The target is a type II toxin-antitoxin system RelE/ParE family toxin from Gammaproteobacteria, and the binder is an antibody Fv made of a VH and a VL chain.

Target sequence: LKQFDDSFWLLAENPDIGKACDEIRNGYRKFPQGSHVIFYRQIGSQNIEIIRILHKSMDVNPIFGA

Starting Fv, with each chain numbered sequentially from its first residue: VH: EVQLQQSGTVLARPGASVKMSCEASGYTFTDIAIHWVKQRPGQGLEWIGAIYLDDGDTSYIQKFKGKAKLTAVTSTTSVYMELSSLTNEDSAVYYCTLFDFRELNAYWGQGTLVTVSA VL: EIVLTQSPVTLSVTPGDSVSLSCRASRDISGFLHWFQQTSHESPRLLIKYAYIRASGIPSRFSGSGSGTDFTLSINSVETEDFGMYFCQQVDNLPETFGGGTKLEIK

Folding the sequences together gives this model.
């Protein structure tokens, strides 16, 4: 979790930076970091919610129930 | 501070293979990828491939599949690129680079010059 | 593979001019584009990350904008050390790719 702190801060300051992945859930965005992908959504002007952090090899469909 | 140190200049003949190295220092996490980039004299940057240090997974652009082979020693931050069946078109500077997600910054090695001549 | 088309190929300016460099992606890459500067036989240097966020230590005269397919690097009041090559890189999808570059040269 510590290794993601700077990315969390970046995303909180720049919520639109991640790639929209509305096909998974409306309003979700994803941001890659190393071998992981951070899934998040904006919940306020400068506030974000971290949904999940998944390894790049994981299939998101079973995890998000799509 | 993150530094990428690359191996020295290579002079090679057509048909030979070359293996060059890139050693990352000042970085202790294995959740990074080392990318390799080719630059022919006076020309632009060409992405070759990447290797992820946590699991050794690799990705290559189609042009370099079968041409370049990336390997890593998983207990260290040393990465190698082997180029096979060298031709004059392989003469270039080859850079290793990484994006450090802790600092959100990019670091580049100094480059390895490969010259292929008969 | 995602193609990045940079324009113009060469941009000749006088120090003090303000300029804009273009990078166009063949498909939507959101904001997953970096800009690099390469001066005279040195390794490239990161200028702008994620389309609009200035990298550490980069002067405020450099700025980036755009999302999707159209991206712009702006240099407000070009200084003599700014002359050189500028490359965009997409990091949205593997394989990653670079644009062909824009040469910024003195007029």
């Amino acid at each position: 979790l510590k290794q993601f702190d700077d990315s969390f801060w970046l995303l909180a300051e720049n919520p639109d930076i991640g790639k929209a992945c509305d096909e998974i859930r409306n309003g979700y965005r994803k941001f890659p970091q190393g071998s992981h992908v951070i899934f998040y959504r904006q919940i306020g002007s400068q506030n974000i919610e971290i949904i999940r952090i998944l390894h790049k090899s994981m299939d998101v469909n079973p995890i998000f129930g799509a | 501070e993150v530094q990428l140190q690359q191996s020295g200049t290579v002079l090679a003949r057509p048909g030979a293979s070359v293996k060059m190295s890139c050693e990352a220092s000042g970085y202790t996490f294995t959740d990074i990828a080392i990318h390799w980039v080719k630059q022919r004299p006076g020309q632009g940057l060409e992405w070759i491939g990447a290797i992820y240090l946590d699991d050794g997974d690799t990705s290559y652009i189609q042009k370099f599949k079968g041409k370049a082979k990336l390997t890593a020693v998983t207990s260290t931050t040393s990465v190698y690129m082997e180029l096979s069946s060298l031709t004059n078109e392989d003469s270039a500077v080859y850079y290793c680079t990484l994006f450090d997600f802790r600092e959100l910054n990019a670091y580049w090695g100094q480059g390895t010059l490969v010259t292929v001549s008969a | 593979e995602i193609v990045l088309t940079q324009s113009p190929v060469t941009l000749s300016v006088t120090p003090g001019d303000s300029v804009s460099l273009s990078c166009r992606a063949s498909r939507d890459i959101s904001g997953f584009l970096h800009w690099f500067q390469q001066t005279s036989h040195e390794s490239p240097r990161l200028l702008i990350k994620y389309a609009y966020i200035r990298a550490s230590g980069i002067p405020s005269r450099f700025s980036g904008s755009g999302s999707g397919t159209d991206f712009t690097l702006s240099i407000n009041s070009v200084e003599t050390e700014d002359f050189g090559m500028y490359f965009c890189q997409q990091v949205d999808n593997l394989p990653e790719t670079f644009g062909g570059g824009t040469k910024l040269e003195i007029k």

Structures and outcomes alike are computed here: nobody has made or assayed any of these antibodies, and every effect on binding is a prediction.

## VH D31V with VH E103D

The first variant changes two acidic residues of the starting design. D31 lies in CDR-H1, and D31V replaces its charge with a small greasy side chain. E103 lies in CDR-H3, and E103D keeps the charge but shortens the side chain. The starting design has no reliably modelled placement on the target, so what either residue touches is unknown.

The pair is predicted to be harmful, and the starting design remains the parent. The variant has no dependable placement either, so contacts cannot explain the result or divide the blame between the two substitutions.

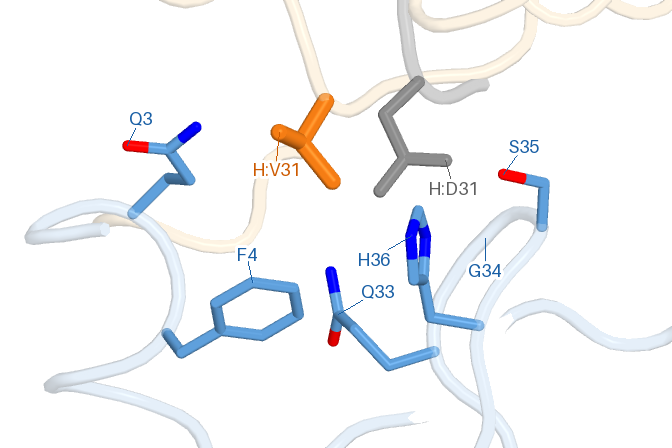
Close-up of VH D31V, with the old side chain in gray, the new one in orange and target residues including Q33, S35 and H36 in blue. Dashes in these pictures mark polar contacts in a single prediction; the discussion ignores those that don't recur across predictions.

## VH F101L with VL Y52V

This variant trims two aromatic residues. F101L, in CDR-H3, swaps a flat ring for a smaller, flexible aliphatic side chain. Y52V, in CDR-L2, removes both a ring and its hydroxyl. In the parent, neither residue has a contact that can be trusted.

The variant is predicted to bind worse than the parent, which stays in place. Again the model settles on no clear pose. Losing two aromatic side chains may cost contact area, but that is an inference from size alone.

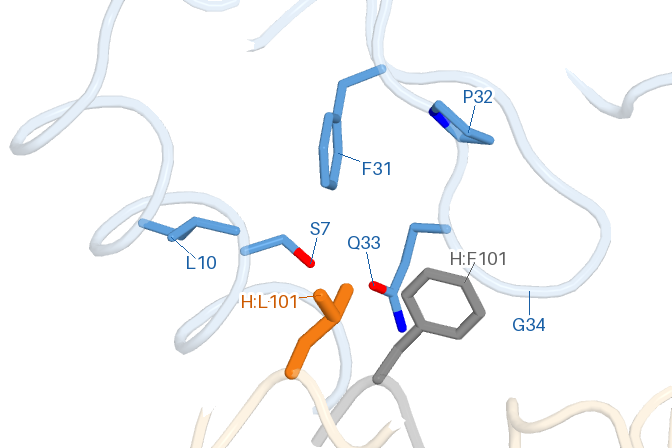
Close-up of VH F101L near target residues L10, F31 and Q33.

## VH Y52N with VH F101I

F101 changes again, this time to a branched aliphatic residue. It is joined by Y52N in CDR-H2, which replaces an aromatic side chain with a small polar one. The parent's contacts at both positions are still undefined.

This pair, too, is predicted to be harmful, and the parent does not change. The new side chains have no reliable contacts to examine. F101 has now been replaced by two different aliphatic residues, and both variants fall short. Each carried a second substitution, however, so the case for an aromatic residue here is suggestive, not settled.

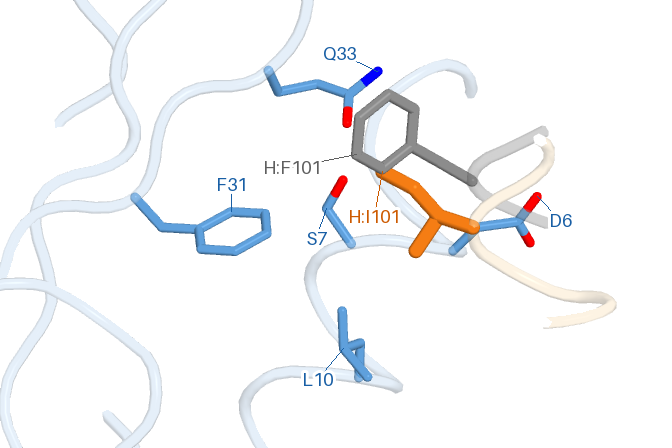
Close-up of VH F101I, with the old binder laid onto the new pose, near target residues D6, L10 and F31.

## VL F32L with VL L94E

Both substitutions are in the light chain. F32L, in CDR-L1, exchanges an aromatic side chain for a smaller greasy one. L94E, in CDR-L3, exchanges a greasy side chain for an acidic one. The parent offers no trustworthy contacts for either residue.

The variant is predicted to bind far better, and it becomes the new parent. It also has a confident pose, in which L32 rests against target F31 and P32, while E94 makes no lasting contact with the target. A compact greasy side chain probably suits that hydrophobic patch, though the pair was never separated and L94E may contribute as well.

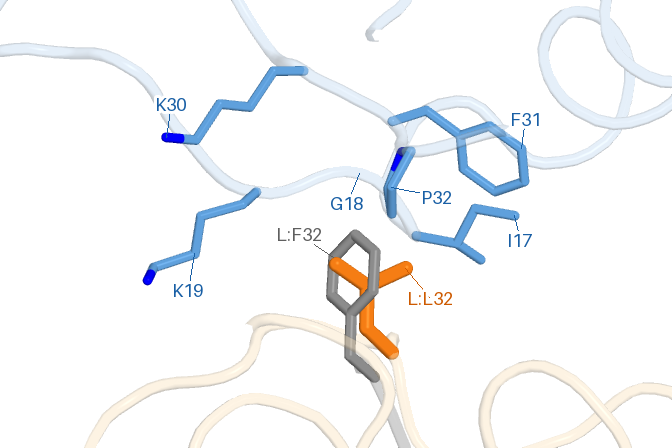
Close-up of VL F32L near target residues I17, F31 and P32.

## VL Y52R with VL N93S

With a defined interface, the old contacts can now be described. Y52 in CDR-L2 hydrogen-bonds to target N14 and D16 and lies against N14 and I17. N93 in CDR-L3 has no steady contact. The variant turns Y52 into a long, positively charged arginine and N93 into the smaller serine.

Overall, the change is predicted to be harmless: the variant ranks about level with the parent, which is kept. R52 forms a salt bridge with target D16, and S93 remains uninvolved. Elsewhere, VL S30 no longer packs against K19, nor VL I53 against N14. The likely reading is a trade, with a charge pair making up for the tyrosine's lost contacts.

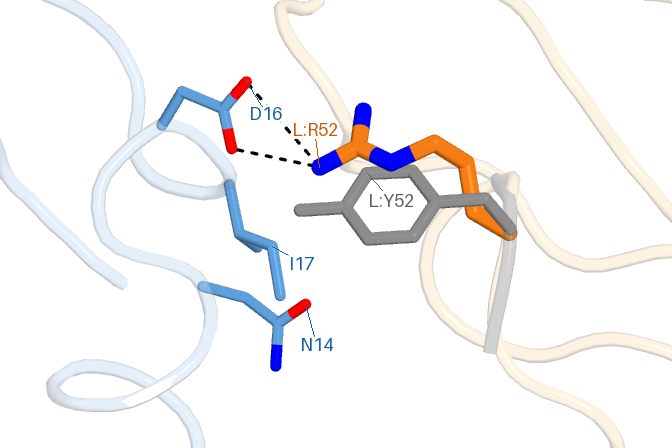
Close-up of VL Y52R near target residues N14, D16 and I17.

## VH D54H with VL S30Y

D54 in CDR-H2 hydrogen-bonds to target S35, and D54H replaces the acid with an imidazole ring. S30 in CDR-L1 uses its small side chain to hydrogen-bond to the backbone of target G18, and it also sits against K19. S30Y puts a large aromatic side chain there.

The combination is predicted to be strongly harmful, so the parent carries on unchanged. Neither new side chain has a reliable placement. Tyrosine may simply be too large for the spot where serine reaches the G18 backbone, but D54H could share the blame.

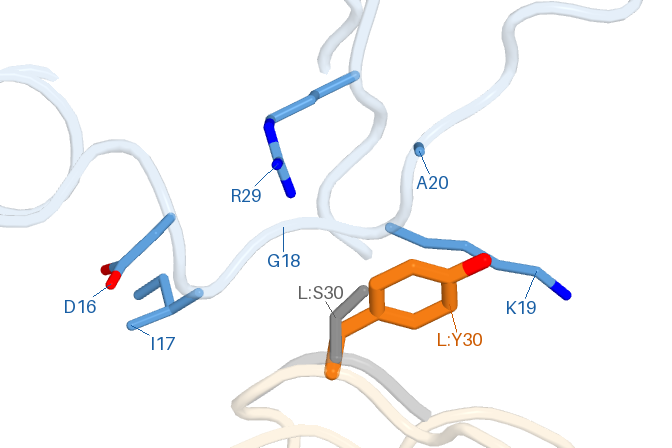
Close-up of VL S30Y near target residues G18, K19 and R29.

## VL D28W with VL S30R

Two CDR-L1 neighbors change together. D28 hydrogen-bonds to target K19 through its own backbone, not its carboxylate, and D28W adds a bulky indole. S30 has the same contacts as before, a side-chain hydrogen bond to the G18 backbone and packing against K19. S30R replaces it with a long, charged side chain.

This variant is predicted to bind far worse, and the parent is retained. The confident pose disappears. Both substitutions add considerable bulk to a loop that lies close to the target, which is a plausible reason for the loss, although the two effects cannot be told apart.

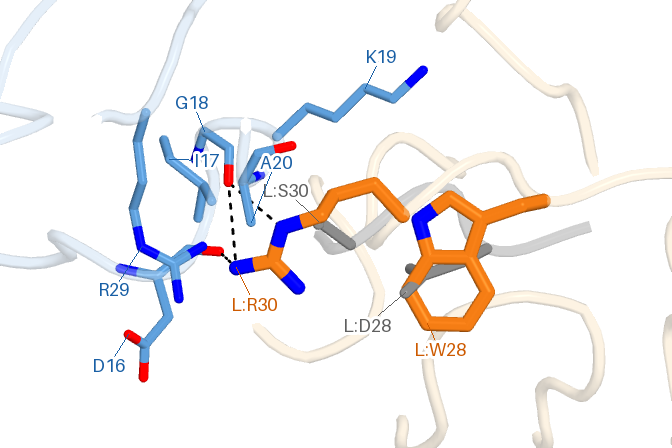
Close-up of VL S30R and VL D28W near target residues I17, G18 and K19.

## VL S30N with VL Y52F

S30N is a gentler enlargement that keeps a polar side chain. Y52F keeps the ring and removes only the hydroxyl. In the parent, S30 bonds to the G18 backbone and packs on K19, while Y52 hydrogen-bonds to N14 and D16 and packs against N14 and I17.

Even so, the pair is predicted to be strongly harmful, and the parent stands. N30 hydrogen-bonds to the backbones of D16 and G18, and F52 keeps the packing but loses the hydrogen bonds. VH D54 gains a hydrogen bond to H55, and VH L104 now packs on D6. In exchange, the backbone hydrogen bonds from VL D28 to K19 and from VL G31 to I17 disappear, along with the packing of VL I53 on N14. The loss of polar contacts around CDR-L1 and CDR-L2 probably outweighs the gains.

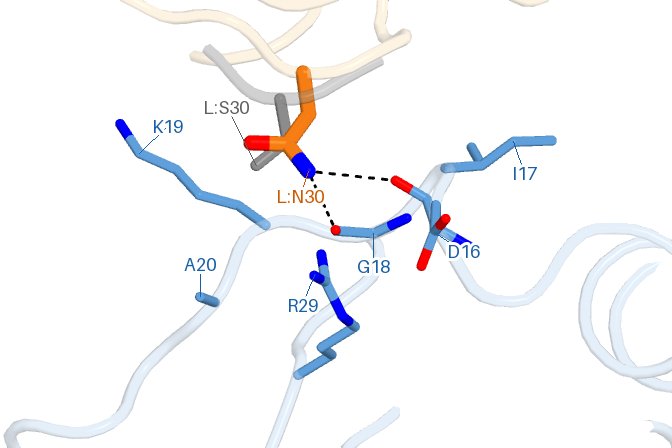
Close-up of VL S30N near target residues D16, G18 and K19.

## VH D54E with VL Y52R

Y52R returns with a different partner. D54E lengthens the CDR-H2 acid by one carbon while keeping its charge. In the parent, D54 hydrogen-bonds to S35, and VL Y52 has its hydrogen bonds to N14 and D16 and its packing on N14 and I17.

The variant is predicted to bind better, and it becomes the parent. R52 again forms a salt bridge with D16, while E54 only grazes S35 and H36. VH D31 now packs on S35, and VL I53 loses its contact with N14. The new charge pair is a reasonable partial explanation. Since Y52R gave no net gain alongside N93S, the benefit may depend on D54E too, but no variant tests that substitution alone.

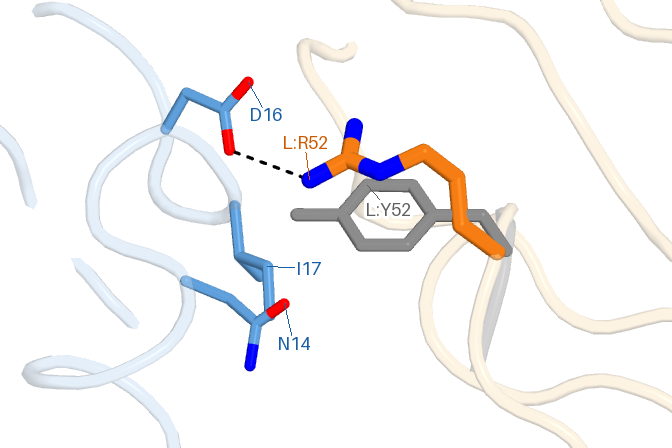
Close-up of VL Y52R near target residues N14, D16 and I17.

## VH E54R with VL L32W

E54R reverses the charge at a position that makes only light contact with S35 and H36. L32W replaces a leucine that packs against target I17, F31 and P32 with the largest aromatic side chain.

This is predicted to be strongly harmful, and the parent is kept. Neither new residue can be placed with confidence. Tryptophan is probably too bulky for the space leucine fills, which agrees with the earlier gain when phenylalanine gave way to leucine. The charge reversal at position 54 remains a possible contributor.

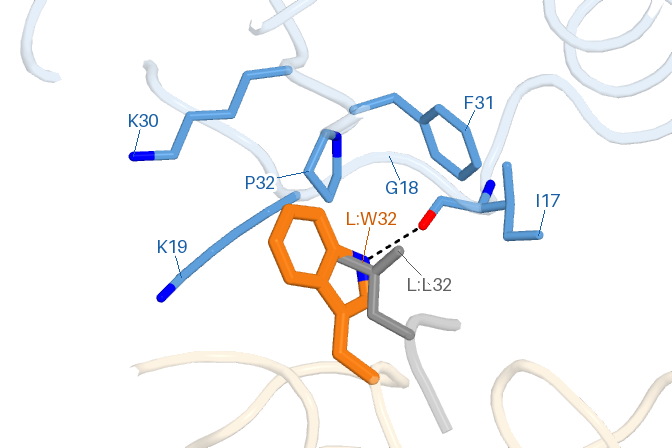
Close-up of VL L32W near target residues I17, F31 and P32.

## VH Y52S with VL D92P

Y52 in CDR-H2 packs against target G34, S35 and K56, and Y52S cuts it down to a small polar side chain. D92 in CDR-L3 forms a salt bridge with K19, and D92P removes that charge.

The variant is predicted to bind much worse than the parent, which remains the reference. S52 has no steady contact, while P92 packs on P32 instead of pairing with K19. The salt bridge between VH D57 and K56 is lost as well, as is the backbone hydrogen bond from VL D28 to K19. Losing an aromatic contact and a charge pair together likely accounts for much of the damage.

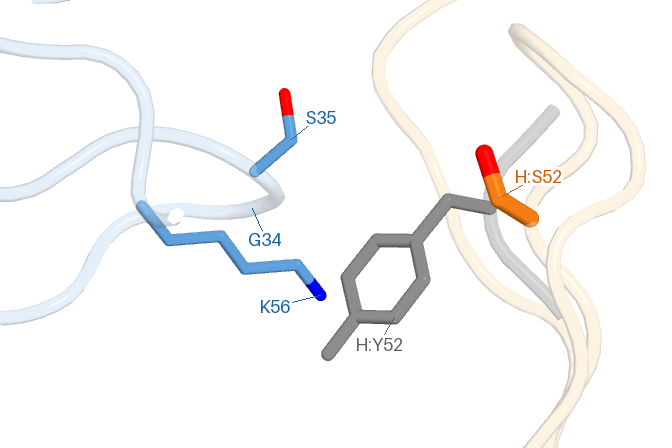
Close-up of VH Y52S near target residues G34, S35 and K56.

## VH L104Y with VL Y50H

L104 in CDR-H3 packs against target L10, and L104Y offers a larger aromatic side chain with a hydroxyl. Y50 in CDR-L2 covers L10, I17 and F31, and Y50H makes it smaller and more polar.

The outcome is predicted to be strongly harmful, leaving the parent as it was. Y104 still packs on L10. H50 keeps I17 and F31 but no longer reaches L10, and VH F29 loses its packing on Q3. Histidine's smaller, more polar ring probably covers this greasy surface less well, though L104Y cannot be cleared.

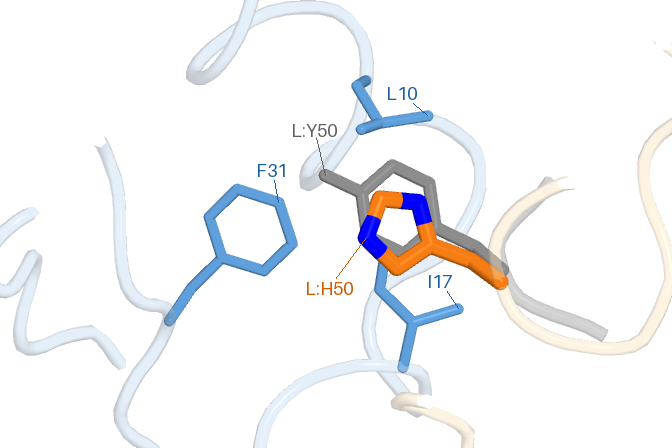
Close-up of VL Y50H near target residues L10, I17 and F31.

## VH E103R with VL I29L

E103 in CDR-H3 has no steady target contact, and E103R reverses its charge. I29 in CDR-L1 lightly touches K19, and I29L shifts the branch point of a greasy side chain without changing its size.

The pair is predicted to be helpful, and this variant becomes the parent. R103 still makes no steady contact. L29 brushes I17 as well as K19, while VL S30 loses its packing on K19. These small changes do not explain the gain, and neither substitution can claim it.

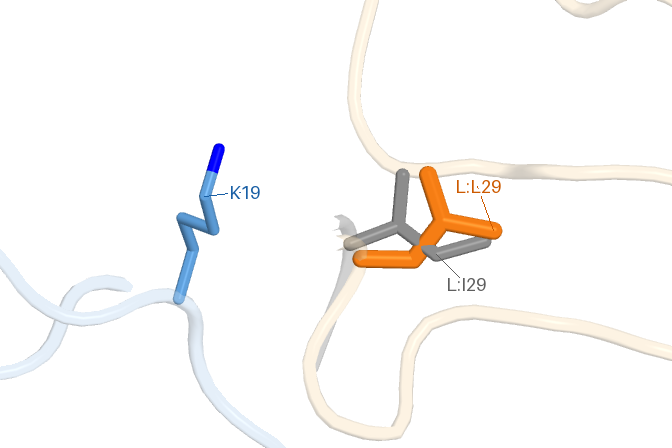
Close-up of VL I29L near target residue K19.

## VL Y50I with VL D92E

Y50 packs on L10, I17 and F31, and Y50I substitutes a smaller, nonaromatic greasy residue. D92 forms a salt bridge with K19, and D92E keeps the charge on a longer side chain.

The variant is predicted to bind far worse, so the parent holds. No reliable contacts remain at either position. Isoleucine, like histidine before it, probably covers less of the greasy surface than tyrosine, but the longer acid may also matter.

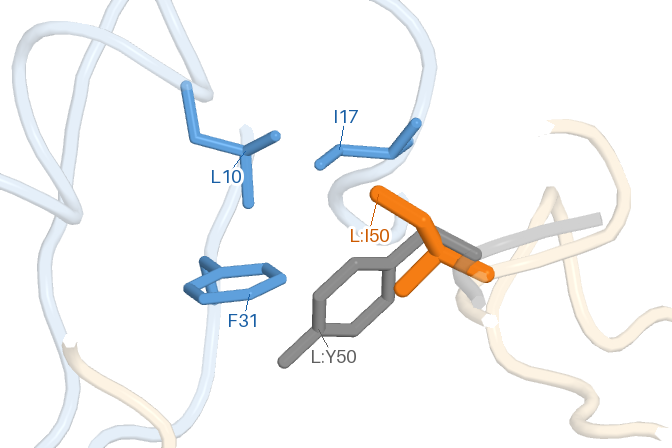
Close-up of VL Y50I near target residues L10, I17 and F31.

## VH F29Y with VL L29F

F29 in CDR-H1 packs on target K2 and Q3, and F29Y adds a hydroxyl to its ring. VL L29 lightly touches I17 and K19, and L29F turns it into a larger aromatic residue.

This variant is predicted to be strongly harmful, and the parent is unchanged. Y29 has no steady contact, F29 of VL touches only I17, and the backbone hydrogen bond from VL D28 to K19 is gone. The bulkier ring in CDR-L1 may disturb that loop, but the contacts do not show which substitution does more harm.

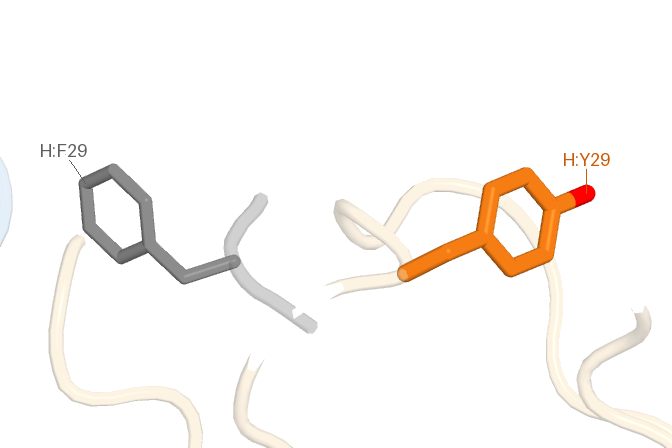
Close-up of VH F29Y, with the old binder laid onto the new pose; no target residue is close enough to be drawn.

## VL S30K with VL G31I

S30 hydrogen-bonds through its side chain to the G18 backbone, and S30K makes it long and charged. G31 shares a backbone-to-backbone hydrogen bond with target I17, and G31I adds a branched side chain where there was none.

The pair is predicted to bind far worse, and the parent is kept. Neither contact survives in a pose that can be trusted. Added bulk at two adjacent positions so close to the target is the likely problem.

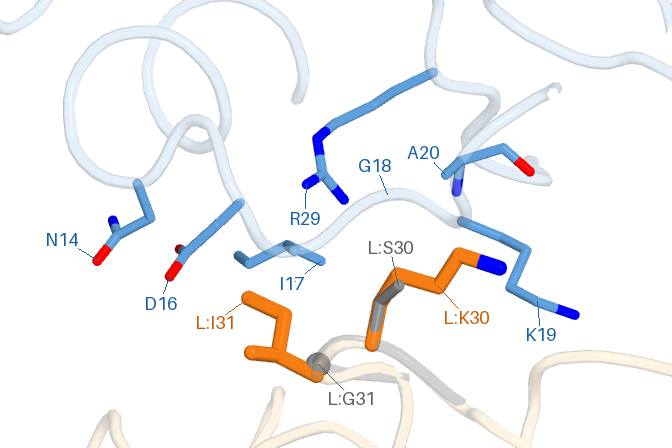
Close-up of VL S30K and VL G31I, with the variant laid onto the earlier design's pose, near target residues I17, G18 and K19.

## The final design

The best design overall is the variant that added VH E103R and VL I29L. It also carries VH D54E and VL F32L, Y52R and L94E, and is predicted to bind far better than the starting design.

Final Fv: VH: EVQLQQSGTVLARPGASVKMSCEASGYTFTDIAIHWVKQRPGQGLEWIGAIYLEDGDTSYIQKFKGKAKLTAVTSTTSVYMELSSLTNEDSAVYYCTLFDFRRLNAYWGQGTLVTVSA VL: EIVLTQSPVTLSVTPGDSVSLSCRASRDLSGLLHWFQQTSHESPRLLIKYARIRASGIPSRFSGSGSGTDFTLSINSVETEDFGMYFCQQVDNEPETFGGGTKLEIK

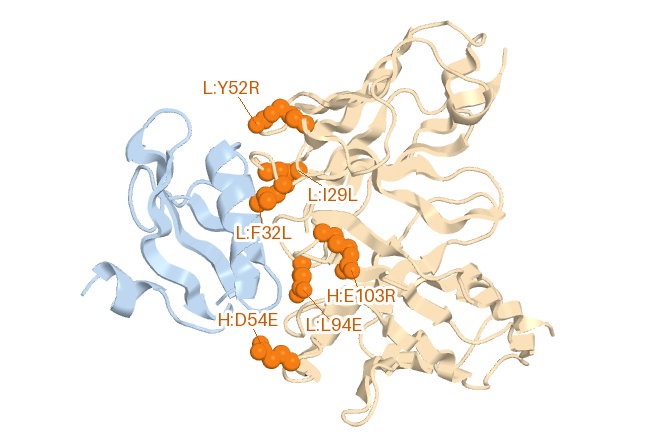
The whole final complex, with the target in pale blue, the binder in pale orange and the side chains that differ from the start as orange spheres.

## What this target wants from a binder

The predictions favor a greasy center ringed by charge pairs. At the center, VL L32 and Y50 cover target L10, I17, F31 and P32, while VH F101 packs on F31 and Q33 and VH L104 on D6 and L10. Leucine looks better than phenylalanine or tryptophan at VL 32, and tyrosine better than histidine or isoleucine at VL 50. Aromatic residues also seem preferable at VH 52, beside G34, S35 and K56, and at VH 101.

Around this center, charges should be complementary. VL D92 pairs with K19 and VH D57 with K56, while VL R52 pairs with D16 and VH R102 with D6. Neither proline nor the longer glutamate looks like a good replacement for VL D92. VH D31 hydrogen-bonds to S35 and H36 and is best left acidic, although its only test came before there was a reliable pose. At VH 54, glutamate is accepted, while histidine and arginine appear only in strongly harmful pairs.

CDR-L1 needs small residues where it runs close to the target. Tyrosine, arginine, asparagine and lysine at VL 30 all came in strongly harmful pairs, so serine is the safest choice. Glycine at VL 31 and aspartate at VL 28 are also best kept, because their backbones bond to I17 and K19.

Nearly all of this rests on paired substitutions, so these are preferences, not rules. The main things to avoid are bulk in CDR-L1, loss of greasy cover over L10, I17 and F31, and loss of the acid facing K19.